Fitting a helical minibinder to an RDD domain protein

A surface made mostly of alanine, valine, leucine and aromatic rings gives a binder few charges or hydrogen-bonding groups to hold on to. Recognition has to come largely from shape, and any polar group buried along the way needs a partner to replace the water it loses. That was the problem posed by this largely helical site on an RDD domain containing protein from Micrococcales. All structures and binding outcomes described here were computed, and none was measured in an experiment.

Target sequence: MHPLAIRRAKAYALDALSYLGVAAATVPLGLLVRSRGEPSRNAVLAMSAVPPIVATLWAAHAEAATAGATWGKRRMGLEVVDDDGGGRLSYRRALVRNVVKIAVPWQLGHTVAVGAAFGGFDERDPLTIAATTLTYPLIAVGAATAFWGSGRGVHDRAAGSVVVSA

Starting binder sequence: KILIKIFFSLVKIFFLFNYIFFFFYYYLPEAIEKVEEDSDDDDSDDEKAKKLKKYTKKALKKQGKILEKVNKFTDDQEEKALKAA

The two are predicted to dock like this:
Amino acid sequence: MHPLAIRRAKAYALDALSYLGVAAATVPLGLLVRSRGEPSRNAVLAMSAVPPIVATLWAAHAEAATAGATWGKRRMGLEVVDDDGGGRLSYRRALVRNVVKIAVPWQLGHTVAVGAAFGGFDERDPLTIAATTLTYPLIAVGAATAFWGSGRGVHDRAAGSVVVSA
Amino acid sequence: KILIKIFFSLVKIFFLFNYIFFFFYYYLPEAIEKVEEDSDDDDSDDEKAKKLKKYTKKALKKQGKILEKVNKFTDDQEEKALKAA
Repeated sequence: MHPLAIRRAKAYALDALSYLGVAAATVPLGLLVRSRGEPSRNAVLAMSAVPPIVATLWAAHAEAATAGATWGKRRMGLEVVDDDGGGRLSYRRALVRNVVKIAVPWQLGHTVAVGAAFGGFDERDPLTIAATTLTYPLIAVGAATAFWGSGRGVHDRAAGSVVVSA
Repeated sequence: KILIKIFFSLVKIFFLFNYIFFFFYYYLPEAIEKVEEDSDDDDSDDEKAKKLKKYTKKALKKQGKILEKVNKFTDDQEEKALKAA
């Protein structure tokens, strides 16, 4: 197991808990959408993208800033650096990193949740089934790359980054 | 095998996290709307709180039934993976 794997998992959990703090803020968005009538599946899917986009932008900003870390990583003494010299990532590369790490998996999970709520498993909706089926290899690859080899996940490889002790 | 069971537990935690957010942007707004439809302008704060608790419990039950369907699909995949091992 990679020596930072536990600390990275703890940092990930702390960041996820901080995002739960914004869950209550999504209630007004839900009320606004319902004020226009009973929402369609596509309207709910569009609404579901707001938290992942906000989280991705915040994480990218935090990782491109001086500390090079989200709140959870700072709590665990970790930082994100360029794999070719250890410098700070540009905002563009931090954004790529967090789209792969946060936005894609989270929106996939929301697609499952929304699809299931609109009867997707009962009616064998292709979107719902595909999204659910894709979740398993996504989590498997993430876990495998976090615990074995260099410890660099798909998002680190996409951005040319690595997580190190601060 | 134990690695397979740990993996599918992580999958269920992932889905649960997504359903926490889904509750707040989808089911809770629905419950609040039902409180407003069921309420009189004369209702006290205590009466409105009881109605909110009632409709929130109904919303949690509806979401639990949907999450069970996702978990059942996942359990079927876990069973296939354990048989292949």

The 85-residue binder laid its aromatic-rich first helix across the site, while its second helix met the target around F121, D122 and Y136. Each mutant was made from and compared with the template, meaning the best design up to that point.

The replacement T74->N, in the second helix, left predicted affinity about the same. Threonine and asparagine both lay against target Y136 and hydrogen-bonded to it, so either small polar side chain seemed able to do the job. The starting design remained the template.

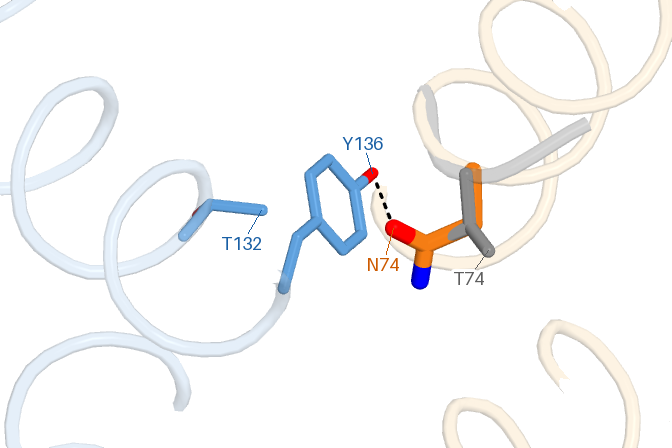
T74->N beside target T132 and Y136, with the old side chain in gray, the new one in orange and target residues in blue. In every panel, a dashed line is a polar contact in that particular model; the text follows the consensus of the predictions, so the two can differ.

With P29->H, the modelled interaction got much weaker. Proline had nestled against target V27, G30 and L31. Histidine kept those neighbors and added a hydrogen bond to the V27 backbone, but farther along the helix binder F8 lost target Y136, and binder F17 lost target L20 and W106. The larger ring may have shifted the helix, costing more than the new bond repaid.

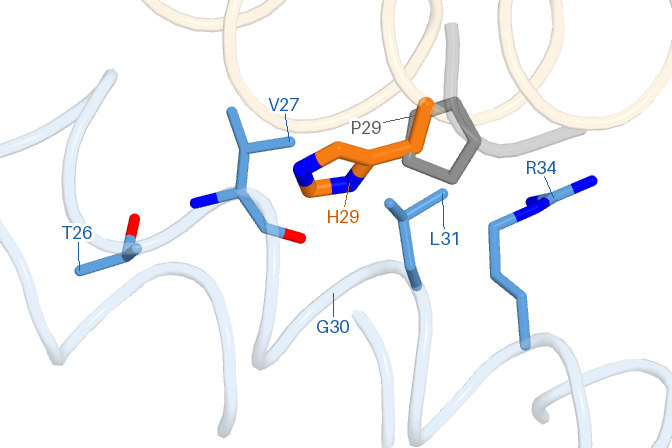
P29->H with target V27, G30, L31 and R34.

F17->N/Y25->H/Y27->F made little difference to predicted affinity and was not kept. Asparagine gave up the contacts of F17 with target A16, L20 and W106. Histidine at 25 stayed against target M47 and S48 and added T26, while position 27 lost a glancing touch on target A117. The ring at 17 thus looked dispensable, although the other replacements could have offset its loss.

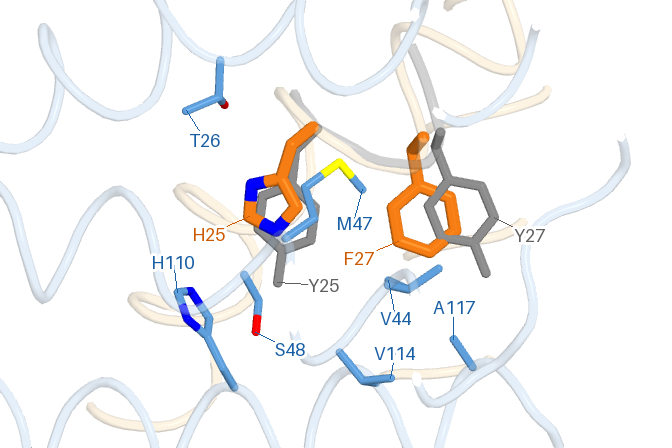
Y25->H and Y27->F with target T26, M47, S48 and A117.

Predicted binding also held level with I66->L, and the template stood. Isoleucine had touched target A116 and A117, whereas its isomer leucine reached only A117, suggesting that the exact branching mattered little here.

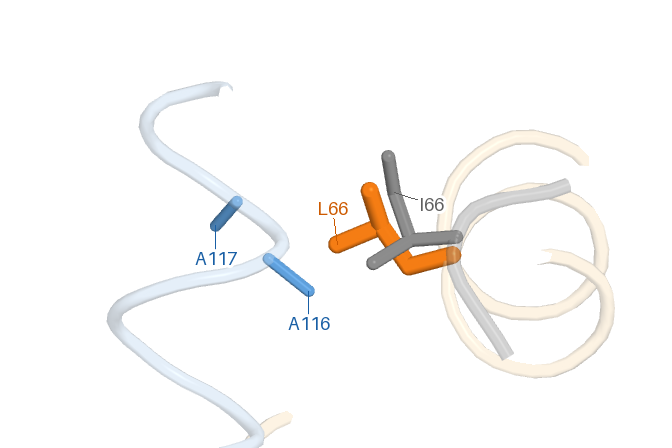
I66->L next to target A116 and A117.

L10->I/F22->L/T74->N was predicted to strengthen binding, and this mutant became the template. Position 10 only grazed target I139 before and after, and position 74 kept its hydrogen bond to target Y136. Leucine at 22 retained target A113 but gave up V114 and A117, while binder Y25 gained target V44. A smaller residue at 22 may have let its neighbors settle, but no single replacement could be credited, and T74->N alone had been neutral.

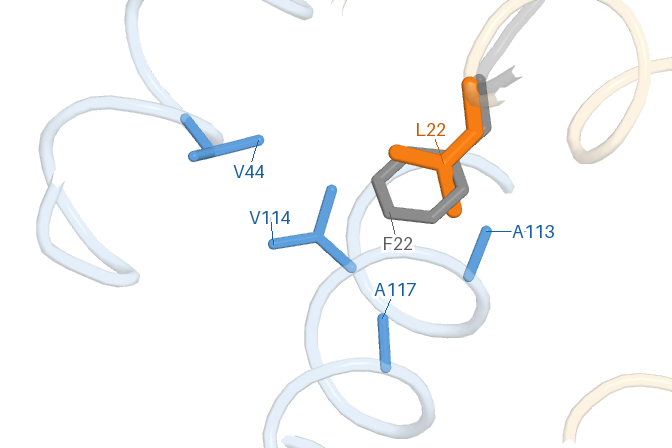
F22->L among target V44, A113, V114 and A117.

Predicted affinity decreased with F21->Q. The phenylalanine had occupied a pocket lined by target Y19, L20, A23, P51 and W106. Glutamine hydrogen-bonded to target W106 and H110, but of the original lining it kept only A23 and W106. The polar bonds apparently could not make up for a broad nonpolar ring.

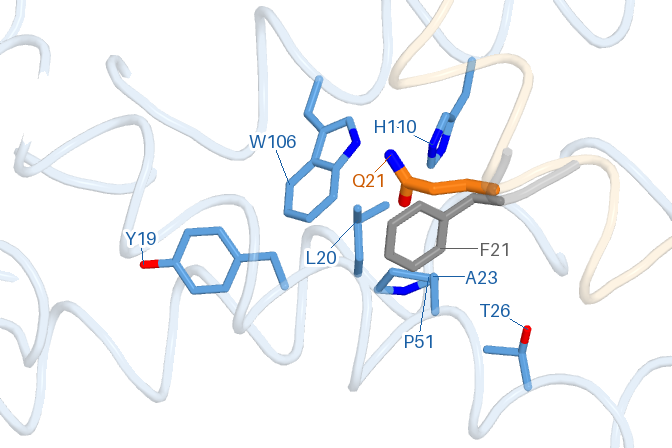
F21->Q with target Y19, L20, A23, P51, W106 and H110.

Y27->R left the modelled interaction essentially unchanged and was not adopted. Arginine, like tyrosine, merely brushed target A117, and a charge at the edge of the interface could probably remain in water.

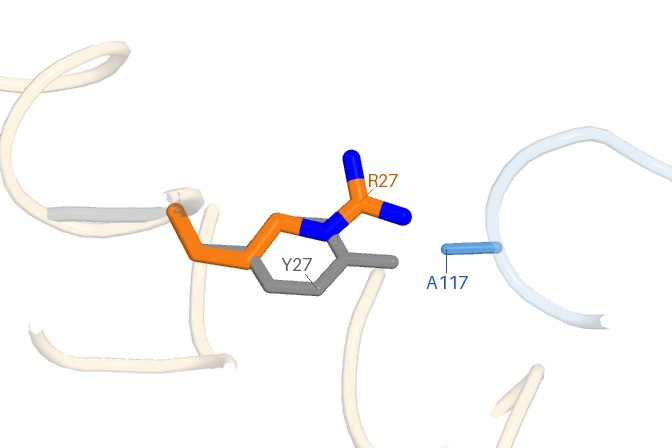
Y27->R near target A117.

The N18->Y mutant had lower predicted affinity. In the template, asparagine sat against target G109 and H110, hydrogen-bonding to W106 and to the H110 backbone. Tyrosine touched the same residues without either bond, and binder Y19 lost its bond to the backbone of target A113. This spot appeared to suit a compact amide with polar partners better than a bulky ring.

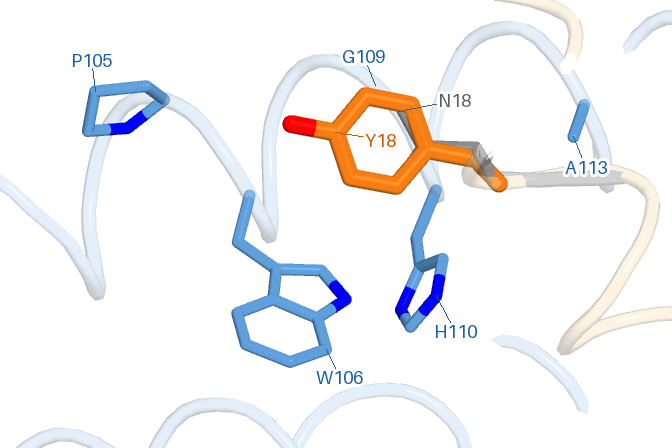
N18->Y with target W106, G109, H110 and A113.

Y19->F/P29->V/V70->L was predicted to bind about as well as the template, which stayed in place. Phenylalanine at 19 still touched target A113 but lost the hydrogen bond. Valine at 29 kept the proline's contacts and added target R34, and leucine at 70 reached target V112 as well as F121. In this combination, at least, position 29 accepted a small nonpolar substitute, though the added contacts brought no net gain.

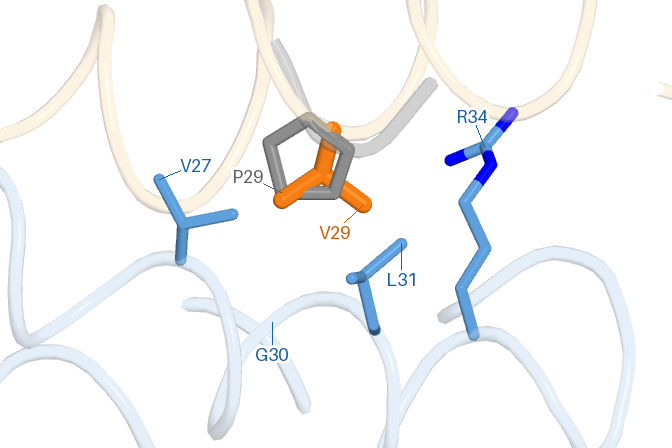
P29->V with target V27, G30, L31 and R34.

K69->Q had no appreciable effect on predicted affinity, and lysine was retained. Its salt bridge to target D122 became a hydrogen bond in the mutant, suggesting that a neutral polar partner could serve about as well.

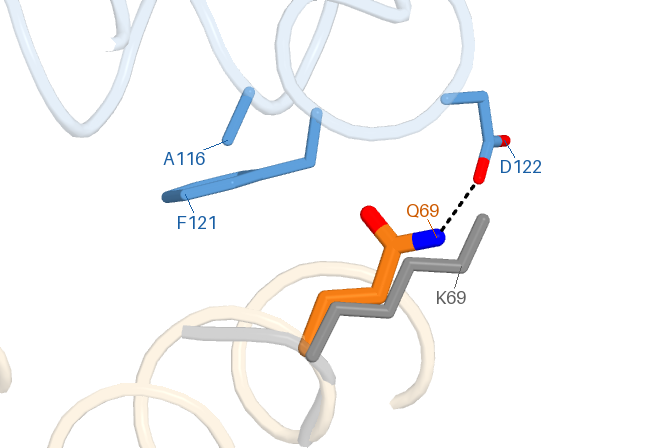
K69->Q beside target A116, F121 and D122.

After F17->Y, the modelled interaction was about as strong as before. Tyrosine preserved the ring's contacts with target A16, L20 and W106 and added a hydrogen bond to the A16 backbone. That bond may only have repaid the cost of taking the hydroxyl out of water, and the template kept phenylalanine.

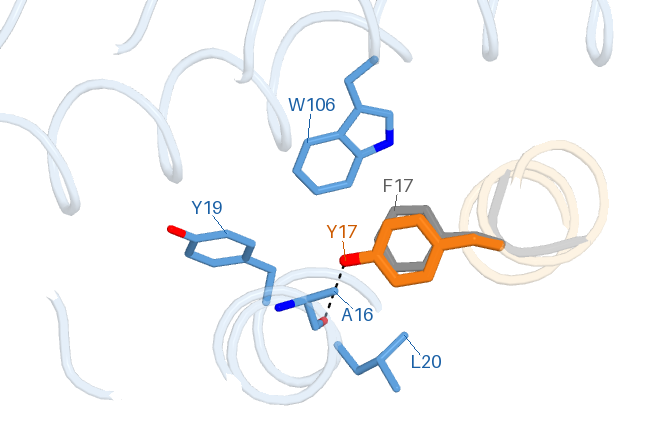
F17->Y with target A16, Y19, L20 and W106.

F21->L was predicted to weaken binding greatly. Leucine held target L20 and A23 and touched H110, but lost Y19, P51 and W106, and binder N18 lost its hydrogen bond to W106. Taken with the glutamine result, this suggested that the pocket needed the size and flat shape of a ring, and that hydrophobicity alone was insufficient.

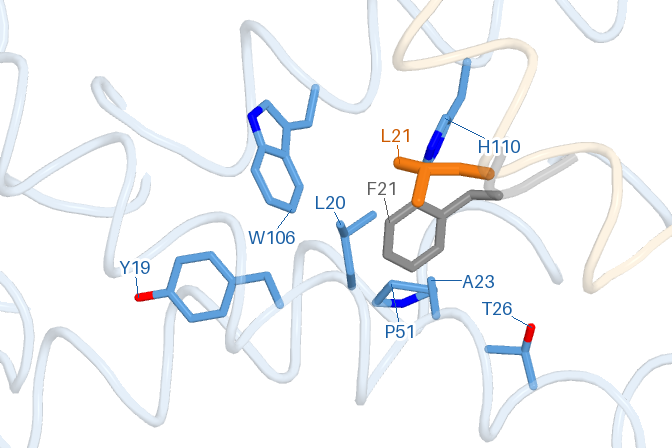
F21->L with target Y19, L20, A23, P51, W106 and H110.

Predicted affinity fell sharply with F8->E. Phenylalanine had rested on target Y136, whereas glutamate found no lasting contact, and binder F73 and Q77 also came away from Y136. A charge beside this aromatic cluster probably disturbed the way both helices met the target tyrosine.

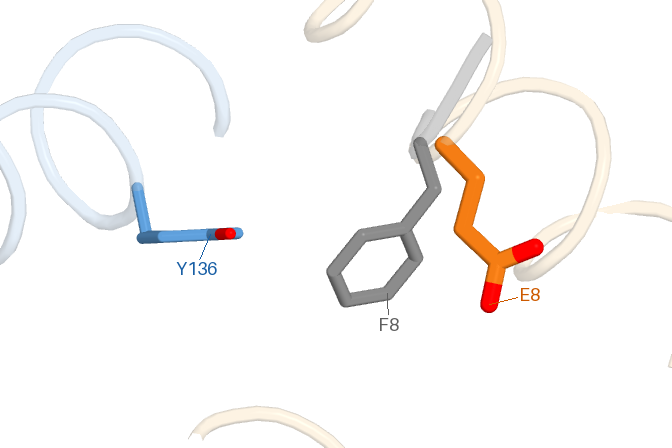
F8->E beside target Y136.

K1->S increased predicted affinity and was carried into the template. Neither lysine nor serine at the binder's N-terminus made a persistent contact with the target, so the contacts did not explain the gain.

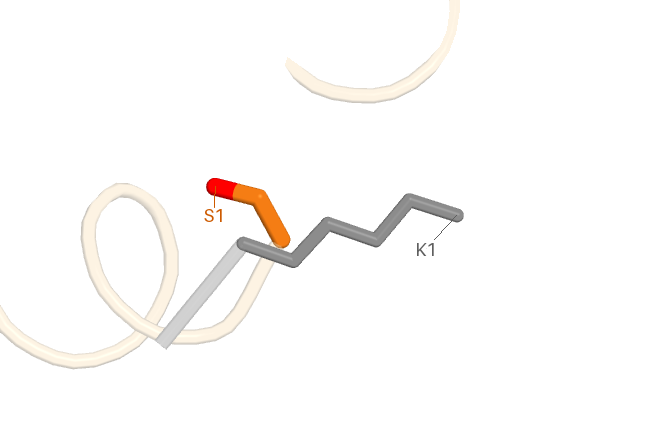
K1->S, with no target residue close enough to be drawn.

With Y19->A, the modelled interaction got stronger, and this replacement was kept too. Binder Y19 had bonded to target A113 in earlier designs, but in this template it had no stable contact, and alanine made none either. Elsewhere, binder L22 and Y25 gained target V114, and binder L28 regained target V27. Removing an idle, bulky ring may have let the helix seat more closely.

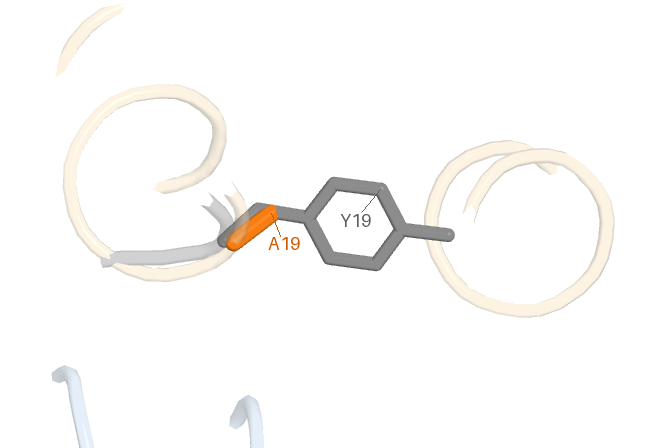
Binder Y19->A, with no target residue near enough to be shown.

Y25->R/Y27->M/K69->L gave far lower predicted affinity and was discarded. Arginine at 25 hydrogen-bonded to target S48 and H110, but lost the tyrosine's contacts with V44 and V114 and its backbone hydrogen bond to T26. Methionine at 27 stayed clear of the target, leucine at 69 forfeited the salt bridge to target D122, and binder F17 lost its packing. Burying a charge at 25 and leaving D122 without a polar partner were both plausible causes, but neither was tested alone.

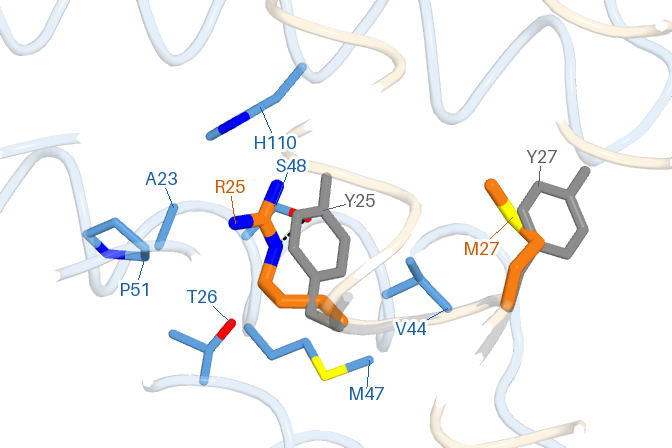
Y25->R and Y27->M with target T26, V44, M47, S48 and H110.

The best design overall carried K1->S/L10->I/Y19->A/F22->L/T74->N. Its predicted affinity was much higher than that of the starting design, and its interface was modelled with confidence.

Final binder sequence: SILIKIFFSIVKIFFLFNAIFLFFYYYLPEAIEKVEEDSDDDDSDDEKAKKLKKYTKKALKKQGKILEKVNKFNDDQEEKALKAA

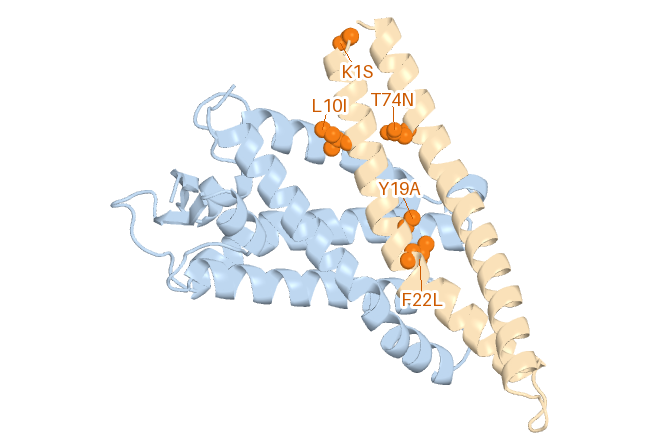
The whole final complex, with the target in pale blue, the binder in pale orange and the side chains that differ from the start as orange spheres.

For this target, the predictions favored a long nonpolar helical face with a few well-placed polar groups. The clearest preferences were for phenylalanine at binder position 21, in the pocket by target P51 and W106, phenylalanine at 8 against target Y136, and a compact, hydrogen-bonding asparagine at 18. Position 29 suited a small nonpolar residue opposite target G30. With less certainty, the predictions favored a ring at 25 and a polar partner for target D122 at 69, while either threonine or asparagine at 74 served target Y136. Binder F7, V11, F14, F15, F24 and F73 supplied further packing but were never varied, and positions 17 and 27 appeared tolerant.

The predictions also favored smaller residues in places: serine at 1, alanine at 19 and, as part of a combination, leucine at 22. They argued against a negative charge at 8, bulky rings at 18 or 29, and removing the ring at 21. Above all, they disfavored new hydrogen bonds that came at the expense of well-fitted nonpolar packing.